# Designing a nanobody against a putative ester cyclase

The target, a putative ester cyclase from the Rhizobium/Agrobacterium group (possibly one domain of it): MSTTNHPVVSGISEQDLQTLIRFYNAFAGQPDVLDECVTPDWQDIPLAPGQASGREGMKPLIKGFGAVFDDLKVEVLDVIGGPGRAAVRAVITGRHVAEWFGVPATGREFSLAIHEFHTLENGMLTRTYHMEDWMGWFAQVRAQPGAQAGE

The starting nanobody: EVQLVESGGGLVQAGDSLRLSCTASGRTYFIYYMAWFRQAPGKEREFVSVINIVSGITDYADSVRGRFSISADSAKNTVYLQMNSLKPEDTAVYYCAVDTVVSWKPPRPEKDYSHWGQGTQVTVSS

Computed backbone of the complex, before any changes:
Amino acid sequence: MSTTNHPVVSGISEQDLQTLIRFYNAFAGQPDVLDECVTPDWQDIPLAPGQASGREGMKPLIKGFGAVFDDLKVEVLDVIGGPGRAAVRAVITGRHVAEWFGVPATGREFSLAIHEFHTLENGMLTRTYHMEDWMGWFAQVRAQPGAQAGE
Amino acid sequence: EVQLVESGGGLVQAGDSLRLSCTASGRTYFIYYMAWFRQAPGKEREFVSVINIVSGITDYADSVRGRFSISADSAKNTVYLQMNSLKPEDTAVYYCAVDTVVSWKPPRPEKDYSHWGQGTQVTVSS
């Protein structure tokens, strides 16, 4: 009967949890929220092609998501933390409406799994290691002849 | 589970002001948007206002823009709706709602909201 899942949160201080809440909010078109949750020299590992390092380097990438992905949403699914560290499982959903990674607009909805490991000091993120399931994204937006995406 | 409690409703005359409040408790982590909806007798529930409690960005239905103001106290997990220049047409049960998924624009459709309060009655007599 019940199929609703909600975030599992364990082992994280309230201060660090609030920092993560701010961080993921920034990725839905609010890049200046990063000023409240990451250090100026925050390390985003790896950098995307063309992304400058640090907090300021991420802001144009966030702004650019709005032109490529329509109806973009970010949902945090798991948070497991310890002193100065957190692992996060999240998902981004949206619709592919402009060229991205060499794929012209398809109009297809997608779900992109994200796994991240953060370091925190004094309530601010200092480093993020991240992986996204871009292979799954390509499969969802680049249907082969006779294949159906999104089911 | 997130629990939402609205307060501040009542009976007032046209032109009066009221302030509603809604406090979220229980599992309040990952609340990004808090919103007000209202339902007049015999009508569908309709969007009134929303705030991103992290960034402070707001949105309003056209029928209340300029008269109603939404604000939040994130330390208390509380949202307020200041309702000025009330009209008989504002008579409704007002519901608080939350969205635990952050989206690019503040959500308006009620289907985007996962948890709802029980509502508070606002009655505006002419």
């Amino acid at each position: 009967m019940s199929t609703t899942n909600h975030p599992v949160v364990s082992g994280i201080s309230e201060q660090d949890l609030q920092t993560l809440i701010r961080f993921y909010n920034a990725f839905a078109g609010q890049p200046d929220v990063l000023d409240e949750c990451v250090t100026p020299d925050w390390q985003d590992i790896p950098l995307a092609p063309g992304q400058a390092s640090g907090r300021e380097g991420m802001k144009p990438l966030i702004k650019g998501f709005g032109a490529v992905f329509d109806d973009l949403k970010v949902e945090v699914l798991d948070v497991i933390g310890g002193p100065g560290r957190a692992a996060v499982r999240a998902v981004i959903t949206g619709r592919h409406v402009a060229e991205w990674f060499g794929v012209p607009a398809t109009g297809r909805e997608f779900s992109l799994a994200i796994h991240e490991f953060h370091t925190l000091e004094n309530g601010m993120l200092t480093r993020t290691y991240h992986m996204e399931d871009w292979m799954g994204w390509f499969a969802q937006v680049r249907a082969q002849p006779g294949a159906q995406a999104g089911e | 589970e997130v629990q939402l409690v609205e307060s501040g409703g009542g009976l007032v005359q046209a032109g009066d002001s009221l302030r509603l409040s809604c406090t979220a408790s229980g599992r309040t982590y990952f609340i990004y948007y808090m919103a007000w909806f209202r339902q007049a007798p015999g009508k569908e529930r309709e969007f009134v206002s929303v705030i991103n409690i992290v960034s402070g960005i707001t949105d309003y239905a056209d029928s209340v823009r300029g008269r109603f103001s939404i604000s939040a106290d994130s330390a208390k997990n509380t949202v307020y709706l200041q309702m000025n220049s009330l009209k008989p047409e504002d008579t409704a049960v007002y519901y608080c709602a939350v969205d635990t998924v952050v989206s690019w624009k503040p959500p308006r459709p009620e289907k985007d909201y996962s948890h709802w309060g029980q509502g508070t009655q606002v009655t505006v007599s002419s």

The site combines a helical stretch of the target from L17 to F27, the loop that follows it, a helix around I62 to G66, and a strand from K73 to V79, with N-terminal residues such as P7 alongside. All structures and outcomes here come from computer prediction, and real binding may differ.

Residues are numbered sequentially along each chain, not by an antibody scheme. Each design is made from, and compared with, the best one so far: the incumbent.

## 1. S103I

Problem: The binder's S103, in CDR3, rests against the target's K73. Is S103I predicted to be a help, a hindrance or neither for binding?

Solution: A large hindrance. The model cannot place the variant reliably. A branched, greasy side chain may be a poor neighbour for the charged lysine.

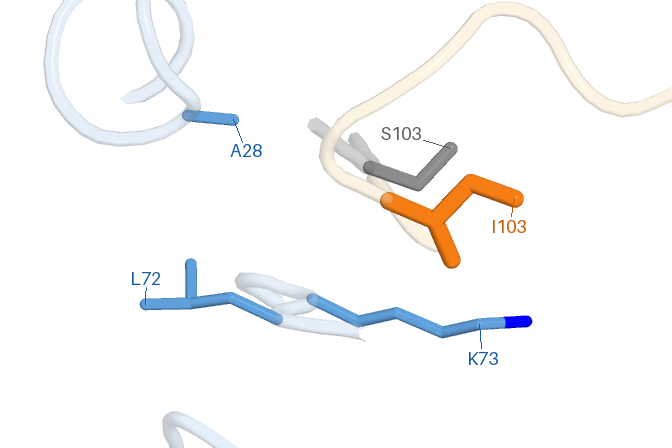
S103I laid onto the earlier design's pose near A28, L72 and K73, with the old side chain gray, the new one orange and target residues blue. Here and below, any dashes link polar atoms that lie close in one sampled model; the text counts only contacts that most of the models share.

## 2. F30Y

Problem: The binder's F30, in CDR1, touches the target's P7, L17, I21, V76 and V79. A colleague expects F30Y to bind more poorly than the incumbent. Does the prediction agree?

Solution: Yes, by a wide margin, and no dependable pose emerges. All five partners are nonpolar, so the added hydroxyl probably lacks either room or a hydrogen-bond partner.

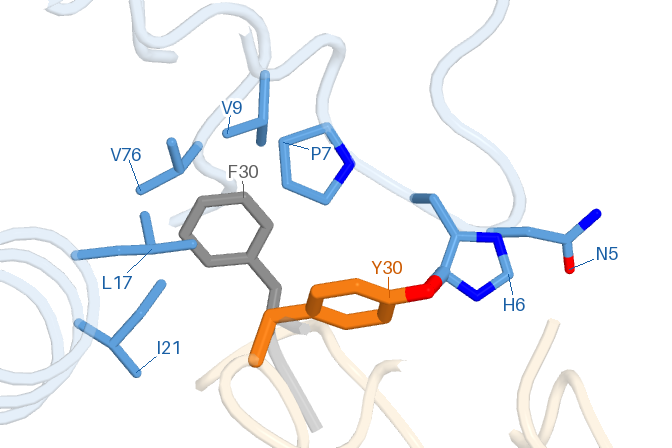
F30Y with the target's P7, V9, L17, I21 and V76.

## 3. Y29F

Problem: The binder's Y29, in CDR1, lies against the target's L17. How does Y29F fare in the prediction?

Solution: About equally, so the incumbent stays. F29 keeps L17 and adds V9, while the binder's V102 and S103 lose side-chain contact with the target's V74 and K73, respectively. The hydroxyl seems dispensable here.

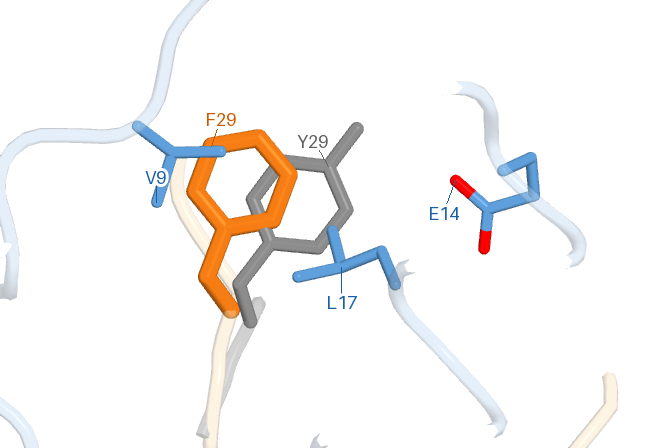
Y29F with the target's V9, E14 and L17.

## 4. F30H

Problem: The binder's F30 sits among the target's P7, L17, I21, V76 and V79. What would you anticipate for modelled binding with F30H?

Solution: A steep decline, with the binder's position left uncertain. Histidine keeps a flat ring, but it is smaller and its nitrogens are likely costly to bury in this oily patch.

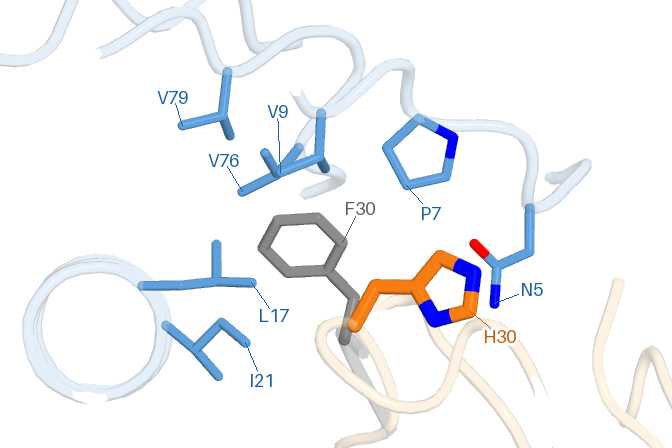
F30H with the target's P7, L17, I21, V76 and V79.

## 5. F30D

Problem: F30D puts aspartate where the binder's phenyl ring meets that same hydrophobic cluster. What is your verdict on predicted binding: help, hindrance or neither?

Solution: A severe hindrance, and no trustworthy complex results. Aspartate would fill less of the space and bring a charge into surroundings that offer little to replace water.

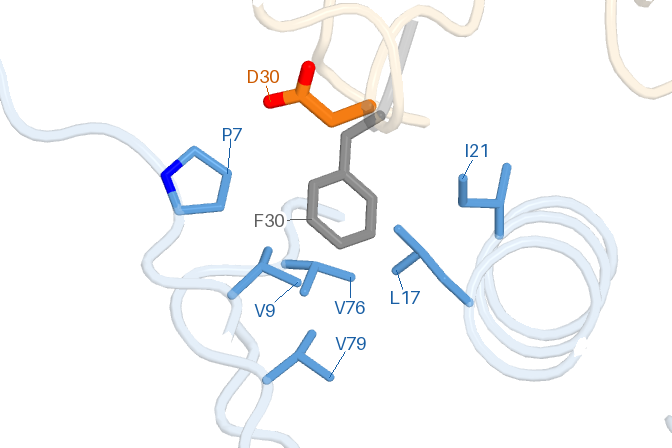
F30D laid onto the earlier design's pose near the target's P7, L17, I21, V76 and V79.

## 6. Y32L

Problem: The binder's Y32, in CDR1, leans on I21 and N25 of the target helix. Is it true that Y32L is predicted to bind more poorly than the incumbent?

Solution: Yes, much more poorly. The model settles on no convincing arrangement. Leucine is shorter and has neither a flat ring nor a polar tip, so it may fail to match this partly polar surface.

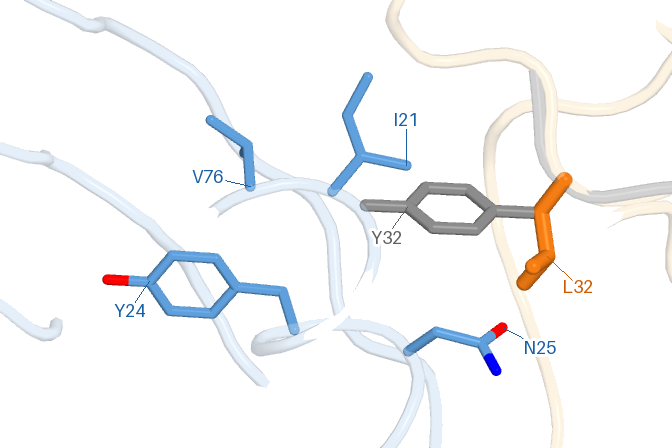
Y32L laid onto the earlier design's pose near the target's I21, Y24 and N25.

## 7. V102F

Problem: The binder's V102, in CDR3, touches the target's N25, A28 and V74, and forms a backbone-to-backbone hydrogen bond with V74. How does V102F compare with the incumbent in the model?

Solution: It fares far worse and cannot be positioned with confidence. Valine suits an extended backbone and a tight space. A phenyl ring plausibly overfills the gap between the target's helix and strand.

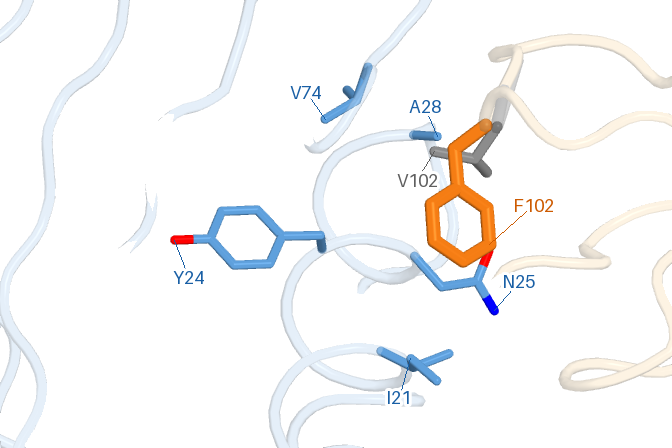
V102F with the target's Y24, N25, A28 and V74.

## 8. F30R

Problem: The binder's F30 contacts the target's P7, L17, I21, V76 and V79. If you tried F30R, what computed outcome would you expect?

Solution: A sharp decline, without a credible pose. Arginine has a hydrocarbon stem but ends in a charge. All four replacements are more polar than phenylalanine, which suggests that this patch wants a wholly nonpolar occupant.

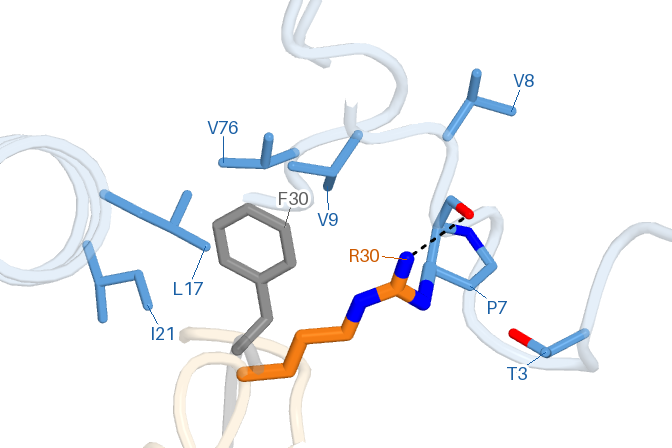
F30R with the target's P7, V9, L17, I21 and V76.

## 9. Y32K

Problem: Y32K replaces the binder ring that meets the target's I21 and N25. Does it help predicted binding, hinder it or do neither?

Solution: It hinders greatly, and the complex becomes uncertain. Lysine has reach but, like leucine, lacks tyrosine's rigid shape. Its charge may also sit badly beside I21.

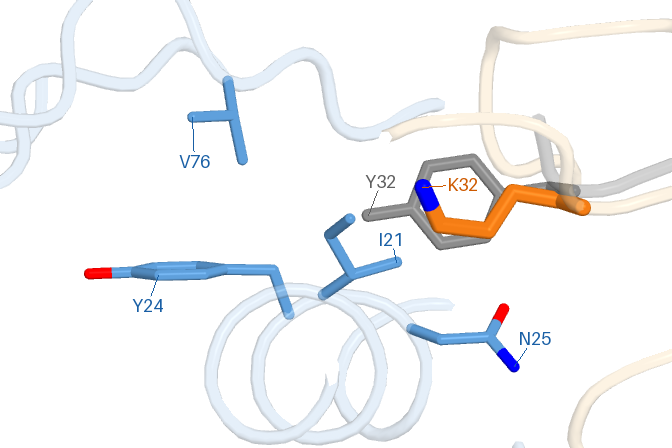
Y32K with the target's I21, Y24, N25 and V76.

## 10. I53V

Problem: The binder's I53, in CDR2, makes no persistent contact with the target. A colleague thinks I53V will weaken predicted binding. Do you agree?

Solution: No, it is predicted to bind much more strongly, and I53V enters the incumbent. V53 also stays off the target, while the binder's S103 now hydrogen-bonds to the target's K73 instead of merely touching it. The contacts do not explain so large a gain. Removing one carbon may let the loops settle differently.

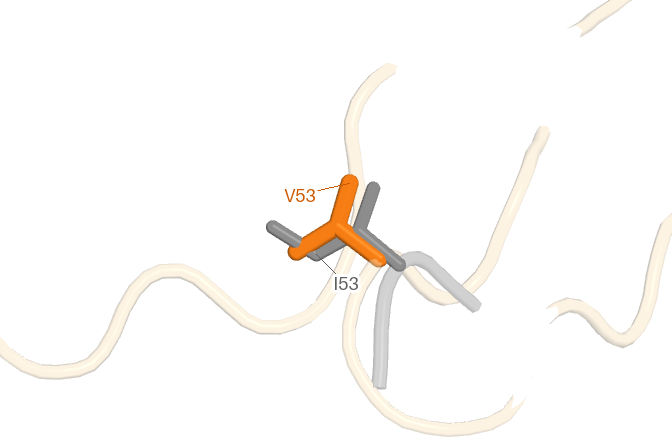
I53V, with no target residue close enough to be drawn.

## 11. Y32W

Problem: In the new incumbent, the binder's Y32 touches the target's I21 and N25 and hydrogen-bonds to the backbone of I21. How does Y32W fare in the prediction?

Solution: Far worse, with no reliable placement. Aromatic character is apparently not enough. The indole is broader and cannot put a hydrogen-bond donor where tyrosine holds its hydroxyl.

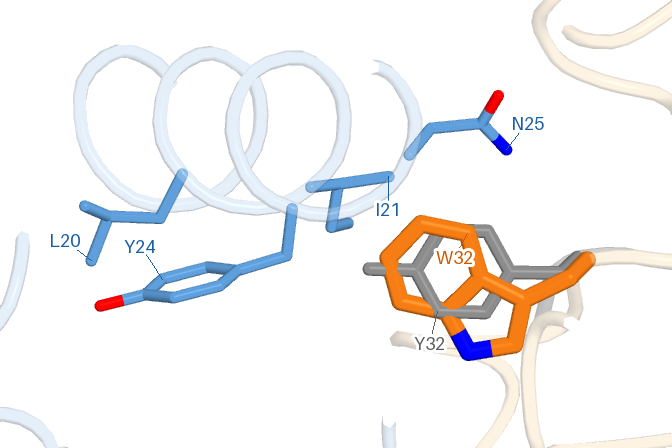
Y32W with the target's L20, I21, Y24 and N25.

## 12. Y32F

Problem: The binder's Y32 meets the target's I21 and N25, with a hydrogen bond to the I21 backbone. What do you anticipate for modelled binding with Y32F?

Solution: A large decline. F32 still touches both residues, but that hydrogen bond is gone, as is the one from the binder's S103 to the target's K73. Only the hydroxyl was removed, so it appears essential. All four replacements fit a need for tyrosine's particular shape and polar tip.

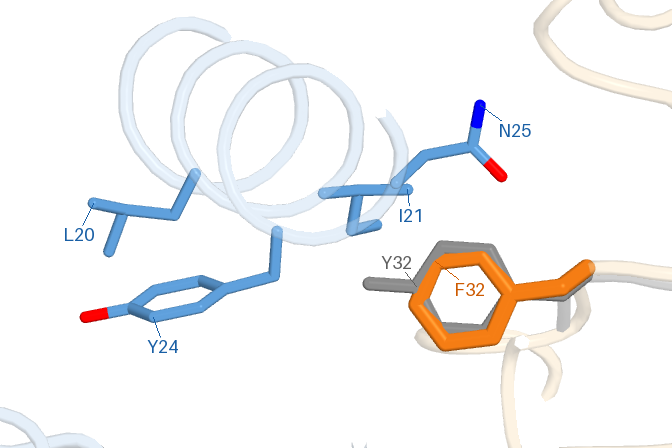
Y32F with the target's L20, I21, Y24 and N25.

## 13. S55R

Problem: The binder's S55, in CDR2, hydrogen-bonds to Q30 in a target loop. Would you call S55R a help, a hindrance or neither for predicted binding?

Solution: A major hindrance. The model finds no pose it can trust. A long, positive side chain may be hard to accommodate where a short one reaches the target directly.

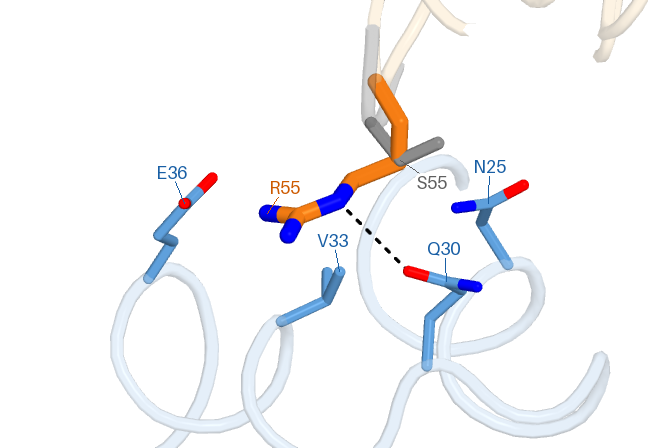
S55R with the target's N25, Q30, V33 and E36.

## 14. S55D

Problem: S55D changes the same binder serine, the partner of the target's Q30. Is a colleague right to expect poorer predicted binding than the incumbent's?

Solution: No, predicted binding is far stronger, and S55D joins I53V in the incumbent. D55 hydrogen-bonds to the target's N25 instead. In CDR3, the binder's V102 and W104 both gain the target's F27, and W104 also gains I62 while leaving A28. A short hydrogen-bond acceptor seems well matched to the N25 amide and may seat the whole binder better.

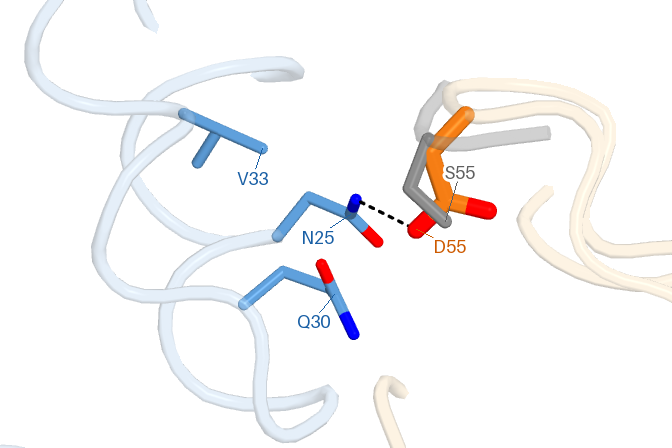
S55D with the target's N25, Q30 and V33.

## 15. S103W

Problem: The binder's S103 hydrogen-bonds to the target's K73. How does S103W fare against the incumbent in the model?

Solution: Much worse. W103 lies against K73 without the hydrogen bond, and the salt bridge from the binder's D112 to K73 disappears. The binder's V102 and W104 lose the target's F27, though W104 regains A28. As with isoleucine, hydrophobic bulk here probably disturbs the arrangement around the lysine.

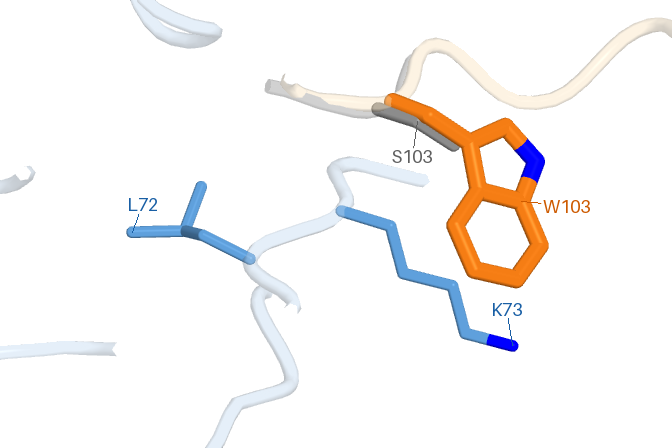
S103W with the target's L72 and K73.

## 16. W104F

Problem: The binder's W104, in CDR3, touches the target's F27, G29, I62, G66 and L72, and its backbone hydrogen-bonds to that of L72. What would you expect W104F to do to predicted binding?

Solution: It brings a decline. F104 keeps the backbone bond and its contacts with G29, G66 and L72, but trades F27 and I62 for A28 and F65. The binder's V102 loses F27 too. The smaller ring likely fills this recess less completely.

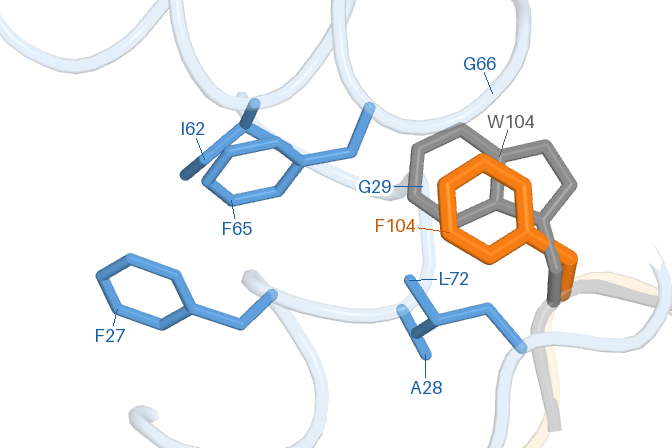
W104F with the target's F27, A28, G29, I62, F65, G66 and L72.

## 17. D99T

Problem: The binder's D99, near the base of CDR3, has no lasting contact with the target. What is your verdict on D99T for predicted binding?

Solution: A help, and D99T is carried forward. T99 does not engage the target either. The binder's V102 loses contact with the target's N25, and S103 loses its hydrogen bond to K73, so the contacts do not account for the gain. Removing a charge may favor a suitable CDR3 shape.

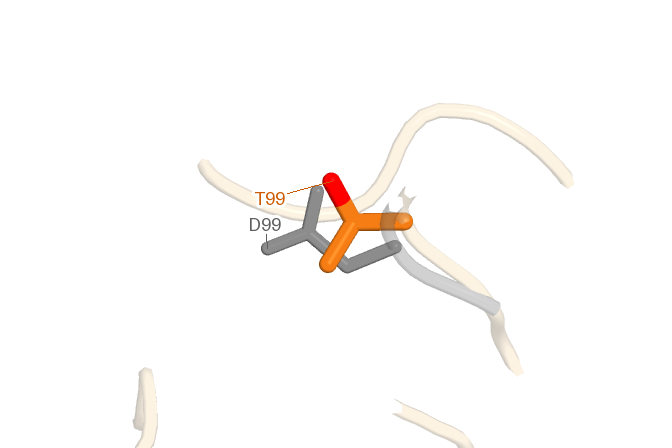
D99T, with no target residue near enough to be shown.

## The best design and what the target wants

The best design carries I53V/S55D/D99T: EVQLVESGGGLVQAGDSLRLSCTASGRTYFIYYMAWFRQAPGKEREFVSVINVVDGITDYADSVRGRFSISADSAKNTVYLQMNSLKPEDTAVYYCAVTTVVSWKPPRPEKDYSHWGQGTQVTVSS

Its interface is modelled with confidence, and it is predicted to bind far better than the starting nanobody.

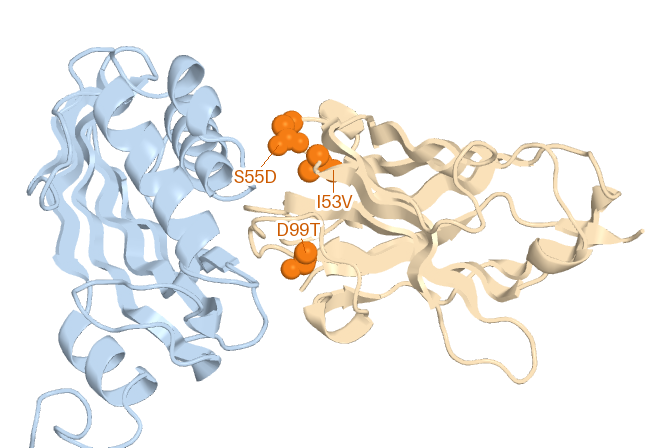
The final complex, with the target pale blue, the binder pale orange and the side chains that differ from the start as orange spheres.

In CDR1, the predictions favor phenylalanine at binder position 30, among the target's P7, L17, L20, I21, V76 and V79. They also favor tyrosine at 32, whose hydroxyl reaches the target's I21 backbone. Position 29 accepts either tyrosine or phenylalanine.

In CDR2, they favor a short acceptor at 55, where aspartate joins the binder's N52 in hydrogen-bonding to the target's N25. In CDR3, they favor a compact valine at 102 and a large tryptophan at 104, whose backbones pair with the target's V74 and L72. A small serine at 103 leaves the salt bridge between the binder's D112 and the target's K73 intact, and its own hydrogen bond appears optional. Valine at 53 and threonine at 99 are preferred without touching the target, so supporting positions deserve attention too.

The predictions argue against polar or charged groups at binder position 30, loss of tyrosine at 32, arginine at 55, extra hydrophobic bulk at 102 or 103, and a smaller ring at 104.